The target was the glutamine amidotransferase type-2 domain of the probable asparagine synthetase [glutamine-hydrolyzing] from Schizosaccharomyces pombe.

Target sequence: CGILAVHHVAEDIEAFKPKALHLSKQLRHRGPDWSGKAIRNQTILCHERLAIVGVESGAQPLVSDDGKLVLTVNGEIYNHLKLRENLKGNYKFKTYSDCEVILYLYREHGPACANMLDGMFSWVLYDQDKDKVVAARDPIGITTLYQGFSSDSPDTAYFASELKALHPVCDKIIAFPPGHYYDSETK

Starting minibinder sequence: HHAAERELARLIRRLARAWARAGKPSEESKRLFQEIERLVARHGLDPEAMRREVIREVRDALNQ

In silico complex, binder last:
Amino acid sequence: CGILAVHHVAEDIEAFKPKALHLSKQLRHRGPDWSGKAIRNQTILCHERLAIVGVESGAQPLVSDDGKLVLTVNGEIYNHLKLRENLKGNYKFKTYSDCEVILYLYREHGPACANMLDGMFSWVLYDQDKDKVVAARDPIGITTLYQGFSSDSPDTAYFASELKALHPVCDKIIAFPPGHYYDSETK
Amino acid sequence: HHAAERELARLIRRLARAWARAGKPSEESKRLFQEIERLVARHGLDPEAMRREVIREVRDALNQ
């Protein structure tokens, strides 16, 4: 499974979309794959998986019941049922994905929701109302995530599961620190 | 080669038991994963296969 997310794309999003899809394909595995994408404003989130894997987990990116939160995620959230029970709102879950709970934890707790998760994960969430992204990685860093930077587009935030999806568009790439989250509003 | 693969399997099982015992990621789990990464790099093993196995073993340990 692979993540590609680009927030505040410097060029027109429609002109960028073919490039994003090309970069996302660098994350594909052998055989028939499923690709999903979501575009909101100047942000694009993409997810790649094998067609056979994750059929029951639902299509990614995952979208909240009101359509305002978009999430691309790799991993497993071991305490998802307890977290779901403790939510205060009455949310309409659309999938069987253990990761779908992240959408609603974020809604209730903001970016600090990353600290509530017991699991192995890397994810990027777009908050349409605030026009921001939040990225997070589990405390051990078992699932991969990289953050990229471009000196030509300093306001653009880039994230991907593998370096090769970022190398063509970024001049600096770091491994996203385990146990941390990034908030594009506070950087 | 077989010895490195056996050691990898042992380390992964130890990580999974440490996670299950604590009910969450712990400092022991972190140390074990770092050791696993070093072993994989040292012997040229497949890091993606290793990650899938860690995920599976921890899931299985938590479900016991």
């Amino acid at each position: 499974c692979g993540i590609l997310a680009v927030h505040h794309v410097a060029e027109d999003i429609e002109a960028f979309k073919p490039k994003a899809l090309h970069l996302s394909k660098q994350l594909r595995h052998r055989g028939p794959d499923w690709s999903g994408k979501a575009i909101r404003n100047q942000t694009i989130l993409c997810h790649e998986r094998l067609a056979i894997v994750g059929v029951e987990s639902g299509a990614q990116p995952l979208v909240s019941d009101d359509g305002k939160l978009v999430l691309t995620v790799n991993g497993e959230i071991y305490n998802h049922l307890k977290l779901r029970e403790n939510l205060k709102g009455n949310y309409k879950f659309k999938t069987y994905s253990d990761c779908e709970v992240i959408l609603y934890l974020y809604r209730e707790h903001g970016p600090a929701c990353a600290n509530m998760l017991d699991g192995m994960f890397s994810w990027v969430l777009y908050d349409q109302d605030k026009d921001k992204v939040v990225a997070a990685r589990d405390p051990i860093g078992i699932t991969t995530l990289y953050q990229g930077f471009s000196s030509d587009s300093p306001d653009t935030a880039y994230f991907a599961s593998e370096l090769k999806a970022l190398h063509p568009v970024c001049d600096k790439i770091i491994a996203f620190p385990p146990g941390h989250y990034y908030d594009s509003e506070t950087k | 080669h077989h010895a490195a693969e056996r050691e990898l399997a042992r380390l992964i099982r130890r990580l999974a038991r440490a996670w299950a015992r604590a009910g969450k990621p712990s400092e022991e789990s972190k140390r074990l994963f770092q050791e696993i990464e070093r072993l994989v790099a040292r012997h040229g093993l497949d890091p993606e296969a290793m990650r899938r196995e860690v995920i599976r073993e921890v899931r299985d340990a938590l479900n016991q």

All structures here were computed rather than measured, so every effect on binding is a prediction.

## Design 1: V54F

The predicted affinity of the V54F variant came out behind that of the starting sequence. Val54, on the binder's third helix, had packed against target Met120 and Ile142. With phenylalanine there, the binder could not be placed reliably on the target. The ring kept the position hydrophobic but may have been too bulky for the space. The starting sequence remained the parent.

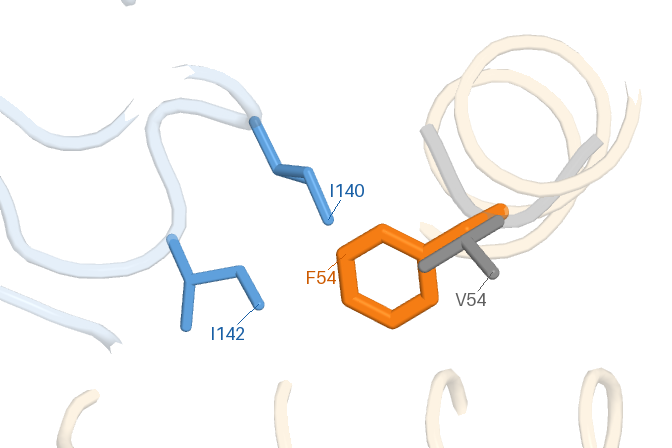
V54F near target Ile140 and Ile142, with the old binder laid onto the new pose, the old side chain in gray, the new one in orange and target residues in blue. Throughout, dashed lines are the polar contacts of just the one model drawn; the text follows the consensus of the predictions, so the two can differ.

## Design 2: W19Y

With W19Y in the binder, the complex was predicted to be far more stable. Trp19, on helix 1, had rested against target Tyr78, Gly119, Met120 and Ile140 and formed a hydrogen bond to Asp118. Tyrosine kept all of these except the Gly119 contact. Elsewhere, binder Ile55 gained packing against target Ile142, and binder Glu48 came near the like-charged target Glu162.

Both side chains offer an aromatic face and a hydrogen-bond donor, so the smaller ring plausibly did the same job while letting helix 3 settle better. This design became the parent sequence.

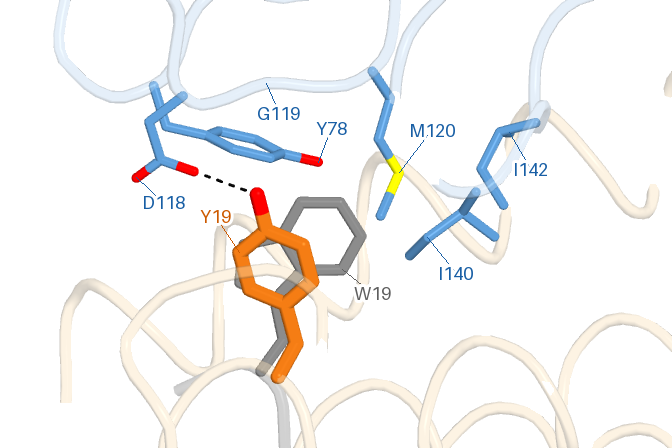
W19Y among target Tyr78, Asp118, Gly119, Met120, Ile140 and Ile142.

## Design 3: A9R + V54I

Modeled binding after A9R + V54I was slightly stronger. Position 9, on helix 1, made no lasting contact with the target as either alanine or arginine. Ile54 lay against target Met120 and Ile142, as valine had, and binder Phe33 gained a contact with target Gly141. One extra carbon may have filled this hydrophobic spot without the crowding suspected for phenylalanine, although the design did not separate the two substitutions. Both were carried forward.

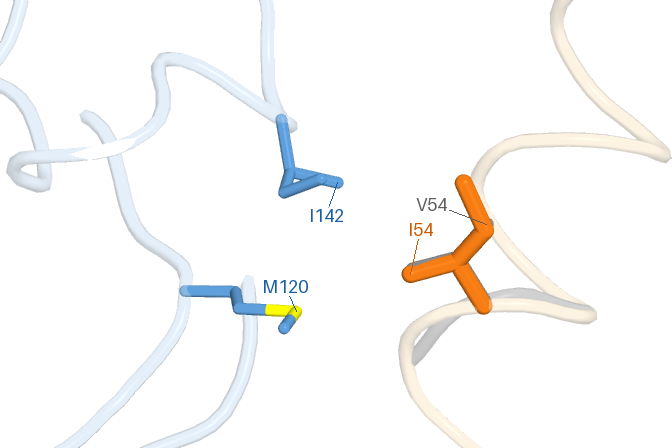
V54I beside target Met120 and Ile142.

## Design 4: K24R + S29T

The binding prediction for K24R + S29T was a loss. Lys24, in the loop after helix 1, had no persistent partner on the target, and arginine only grazed target Asp118. Position 29, on helix 2, brushed target Ile140 as either serine or threonine.

Binder Tyr19 gained packing against target Asp118, and binder Glu48 moved away from target Glu162. Binder Arg51 picked up a contact with target Thr144 but lost its hydrogen bond to the backbone of target Ile142, which may have outweighed the gains. The parent sequence was retained.

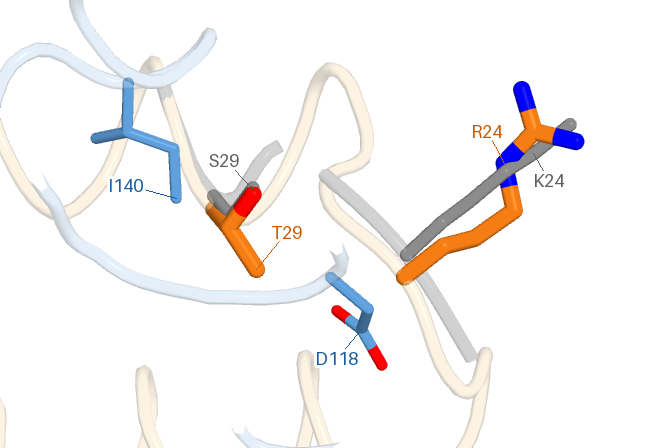
K24R + S29T with target Asp118 and Ile140.

## Design 5: F33W + E48Q

The F33W + E48Q design fell far short of the parent sequence in computed binding. Phe33, on helix 2, had sat against target Ile140, Gly141 and Ile142. Glu48, on helix 3, had touched target His29 while lying close to target Glu162. The variant had no dependable binding position from which to read new contacts. The indole may have been too large to lie against the target loop, or the acid may have mattered despite its like-charged neighbor. Neither substitution was kept.

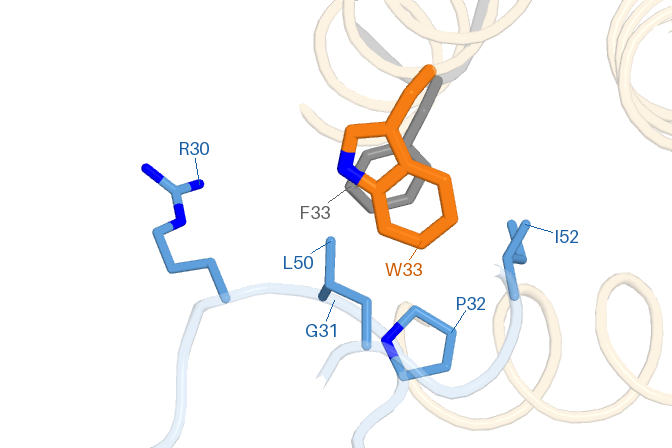
F33W with the old binder laid onto the new pose, showing target Arg30, Gly31, Pro32, Leu50 and Ile52.

## Design 6: S29T

Set against the parent sequence, the S29T variant came out about even in predicted affinity. Threonine, like serine, made only glancing contact with target Ile140, so its extra methyl group seemed to add little at this edge of the interface. That pointed to K24R, alone or in combination, as the likelier cause of the loss in design 4. The parent sequence kept Ser29.

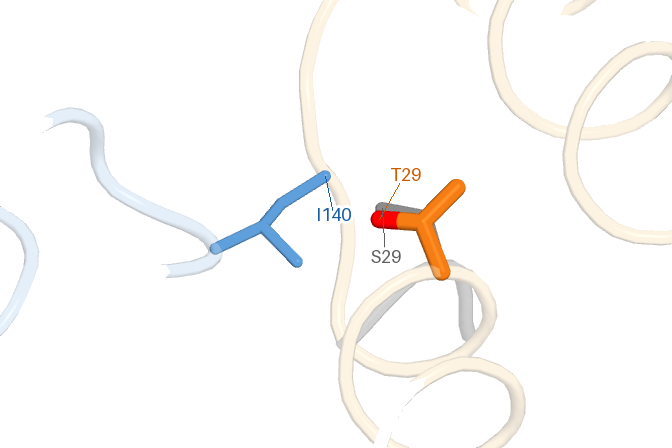
S29T next to target Ile140.

## Design 7: A3E + A20V + S29T

Once the binder acquired A3E + A20V + S29T, the modeled complex was far less stable. Positions 3 and 20, both on helix 1, had no sustained target contact before or after, and Thr29 again skimmed target Ile140. Binder Arg59 lost its packing against target Glu76, and binder Glu48 left the vicinity of target Glu162. Binder Tyr19 and Arg51 gained packing against target Asp118 and Thr144, respectively.

These shifts did not readily explain so large a drop. Since S29T alone had been neutral, A3E or A20V may have disturbed the binder itself; valine, for instance, suits a helix less well than alanine does. The design was set aside.

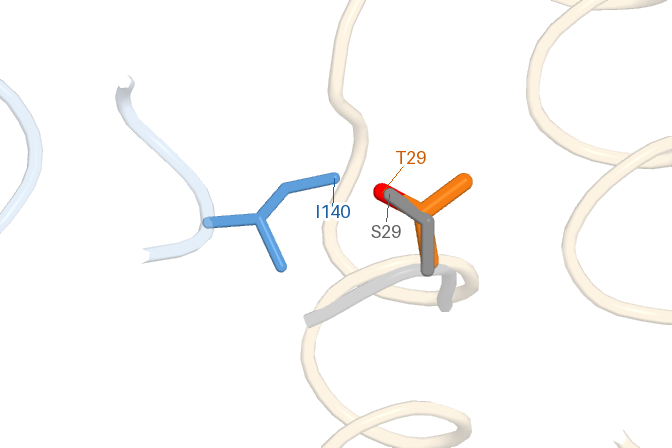
The S29T substitution of this design, with target Ile140.

## Design 8: F33Y + V58W

Binding after F33Y + V58W was predicted to be far weaker. Phe33 had covered the target loop from Ile140 to Ile142, while Val58, on helix 3, had fitted against target Tyr78 and Met120. No trustworthy arrangement of the complex emerged for the variant. Either a hydroxyl pushed into a nonpolar contact or an indole replacing a small valine could have disrupted the packing. The parent sequence was unchanged.

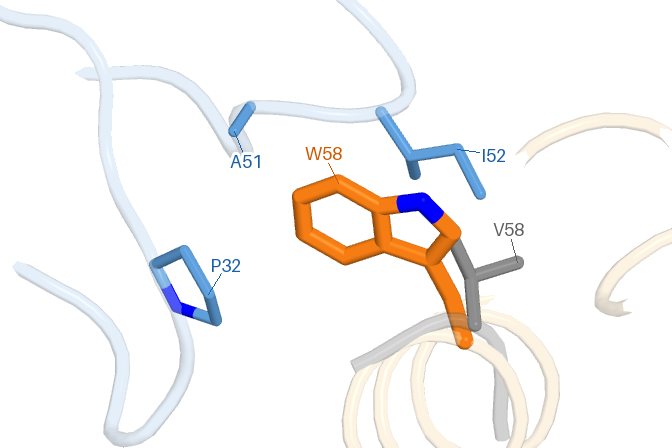
V58W with the old binder laid onto the new pose, showing target Pro32, Ala51 and Ile52.

## Design 9: H1N + A16T + S29T

For H1N + A16T + S29T, the computed result was a large loss of binding. In the parent sequence, neither His1 at the N-terminus nor Ala16 on helix 1 had engaged the target steadily, and Ser29 had only just reached target Ile140. Even so, the variant could not be positioned with confidence. The contacts offered no explanation, and the design was dropped.

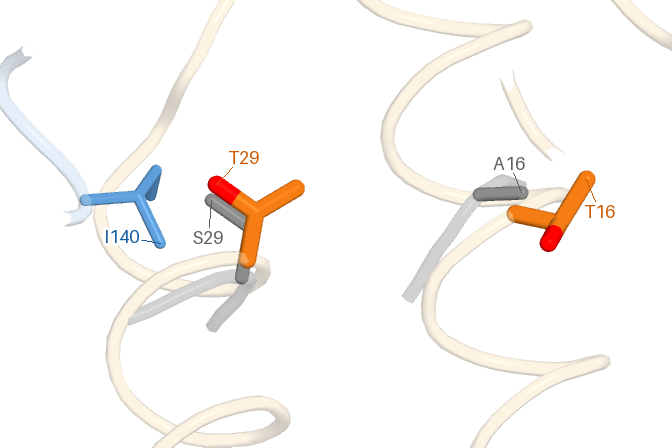
A16T + S29T shown with target Ile140.

## Design 10: E35R

E35R roughly matched the parent sequence in predicted binding. Position 35, on helix 2, held no stable contact with the target as glutamate or as arginine, which probably explained why even a charge reversal made little difference. The substitution was not adopted.

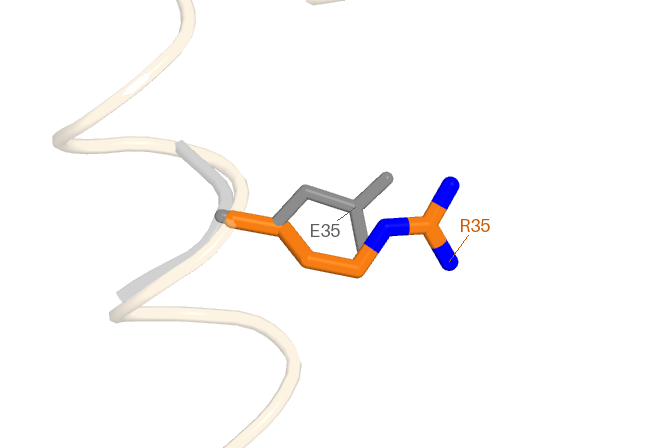
E35R, with no target residue close enough to be drawn.

## Design 11: V58W

The modeled affinity of the V58W variant came out far behind that of the parent sequence. Valine's packing against target Tyr78 and Met120 gave way to an uncertain placement of the whole binder, suggesting that this site had no room for an indole. V58W was therefore enough to produce a loss like that in design 8, which left the effect of F33Y unknown. Val58 stayed.

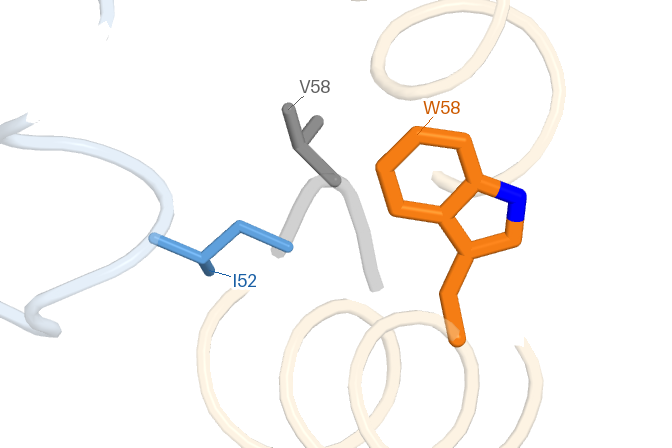
V58W near target Ile52, with the old binder laid onto the new pose.

## Design 12: P47D + I54V

With P47D + I54V, the complex was expected to be about as stable as before. Position 47, on helix 3, had no regular target partner in either form. Back as valine, position 54 kept its contact with target Ile142 but lost Met120, and binder Phe33 lost target Gly141.

Meanwhile, binder Glu48 moved away from target Glu162 and formed a hydrogen bond to target His29. Binder Arg51 gained one to the backbone of target Gly141, though it also approached the like-charged target Arg137. New polar contacts may have offset the thinner packing. The parent sequence was retained.

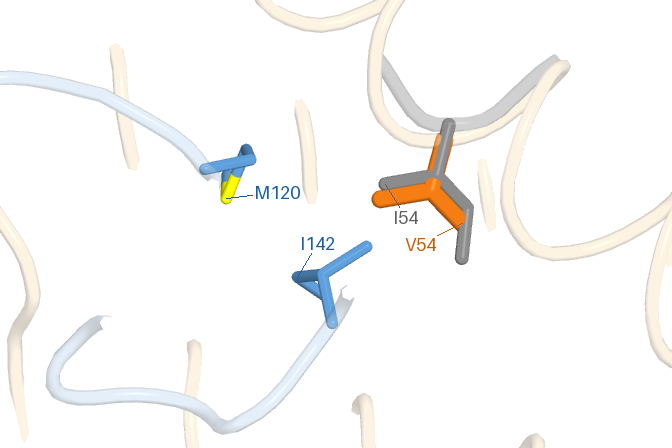
I54V beside target Met120 and Ile142.

## Design 13: R9A + P47A

Predicted binding after R9A + P47A was about the same. Neither position made lasting contact with the target before or after. Binder Glu48 gained a hydrogen bond to target His29 and binder Arg51 met target Thr144, while binder Arg52 came near another positive charge, target Arg30. These changes may have balanced out, and Arg9 appeared dispensable, at least alongside P47A. Neither substitution was carried forward.

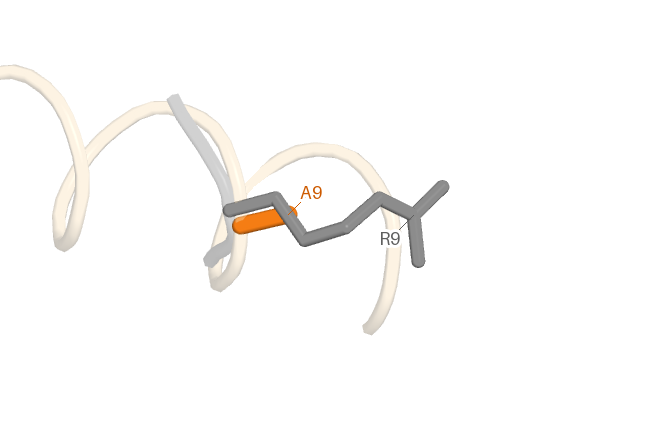
R9A, with no target residue near enough to be shown.

## Design 14: A16T + S29T + P47E

The binding prediction for A16T + S29T + P47E was a slight gain. Thr16 and Glu47, like the residues they replaced, had no steady hold on the target, and position 29 still only brushed target Ile140. Binder Glu48, however, gained hydrogen bonds to target His29 and the backbone of target Cys1.

The His29 bond had appeared with all three replacements of Pro47, so removing proline may have let its neighbor reposition. That bond had brought no net gain in designs 12 and 13, which made the Cys1 bond a possible source of the benefit, though no single substitution could be credited. A16T + S29T was also tolerated here, suggesting that the loss in design 9 depended on H1N or on sequence context. All three substitutions were kept.

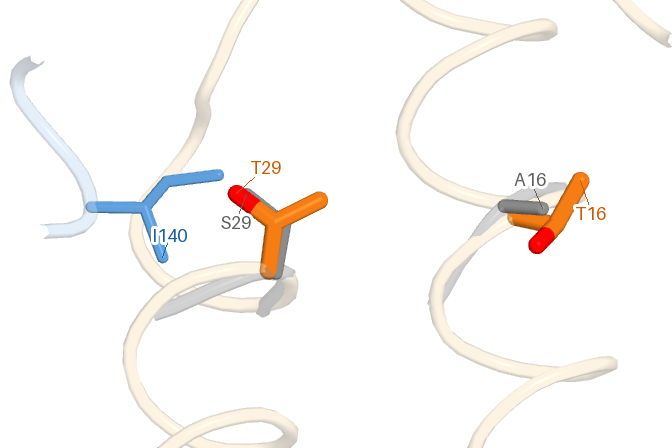
A16T + S29T in this design, with target Ile140.

## Final sequence and binding preferences

Design 14 was the best overall and carried A9R + A16T + W19Y + S29T + P47E + V54I. It was predicted to bind far better than the starting sequence, with a confidently modeled interface. W19Y was the only large step forward.

Final sequence: HHAAERELRRLIRRLTRAYARAGKPSEETKRLFQEIERLVARHGLDEEAMRREIIREVRDALNQ

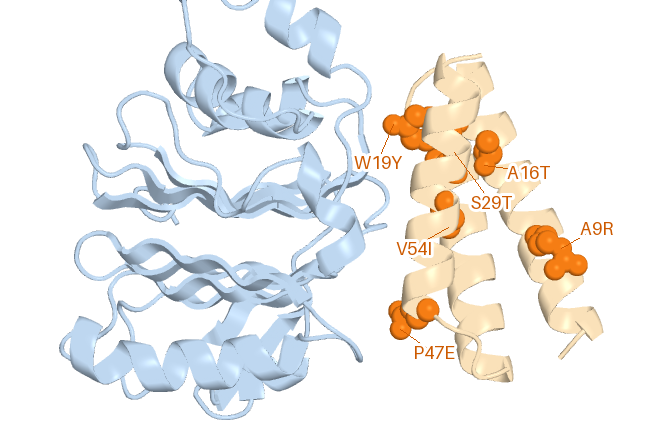
The whole final complex, with the target in pale blue, the binder in pale orange and the side chains that differ from the start as orange spheres.

The predictions favored a binder that closely covered the hydrophobic surface formed by target Tyr78, Met120, Ile140 and Ile142. At binder position 19 they preferred tyrosine to tryptophan, with ring packing and a hydrogen bond to target Asp118. Binder Pro25, Lys30 and Phe33 lined the target loop from Pro139 to Ile142, and aliphatic Ile54, Ile55, Val58 and Leu62 formed the packing face of helix 3. Valine was also tolerated at position 54.

Around this core, the favored model used charged binder side chains: Glu48 bonded to target Cys1 and His29, Arg51 bonded to the backbone of target Ile142, and Arg59 formed a salt bridge with target Glu76. None was varied alone, so their roles were inferred from contacts.

The predictions argued against large aromatics at binder positions 54 and 58, and less certainly against replacing Phe33, which was only changed in combination. Substitutions away from the interface were not always harmless. Overall, the predictions favored tyrosine at 19, phenylalanine retained at 33, compact aliphatic side chains along helix 3 and an intact set of surrounding polar contacts.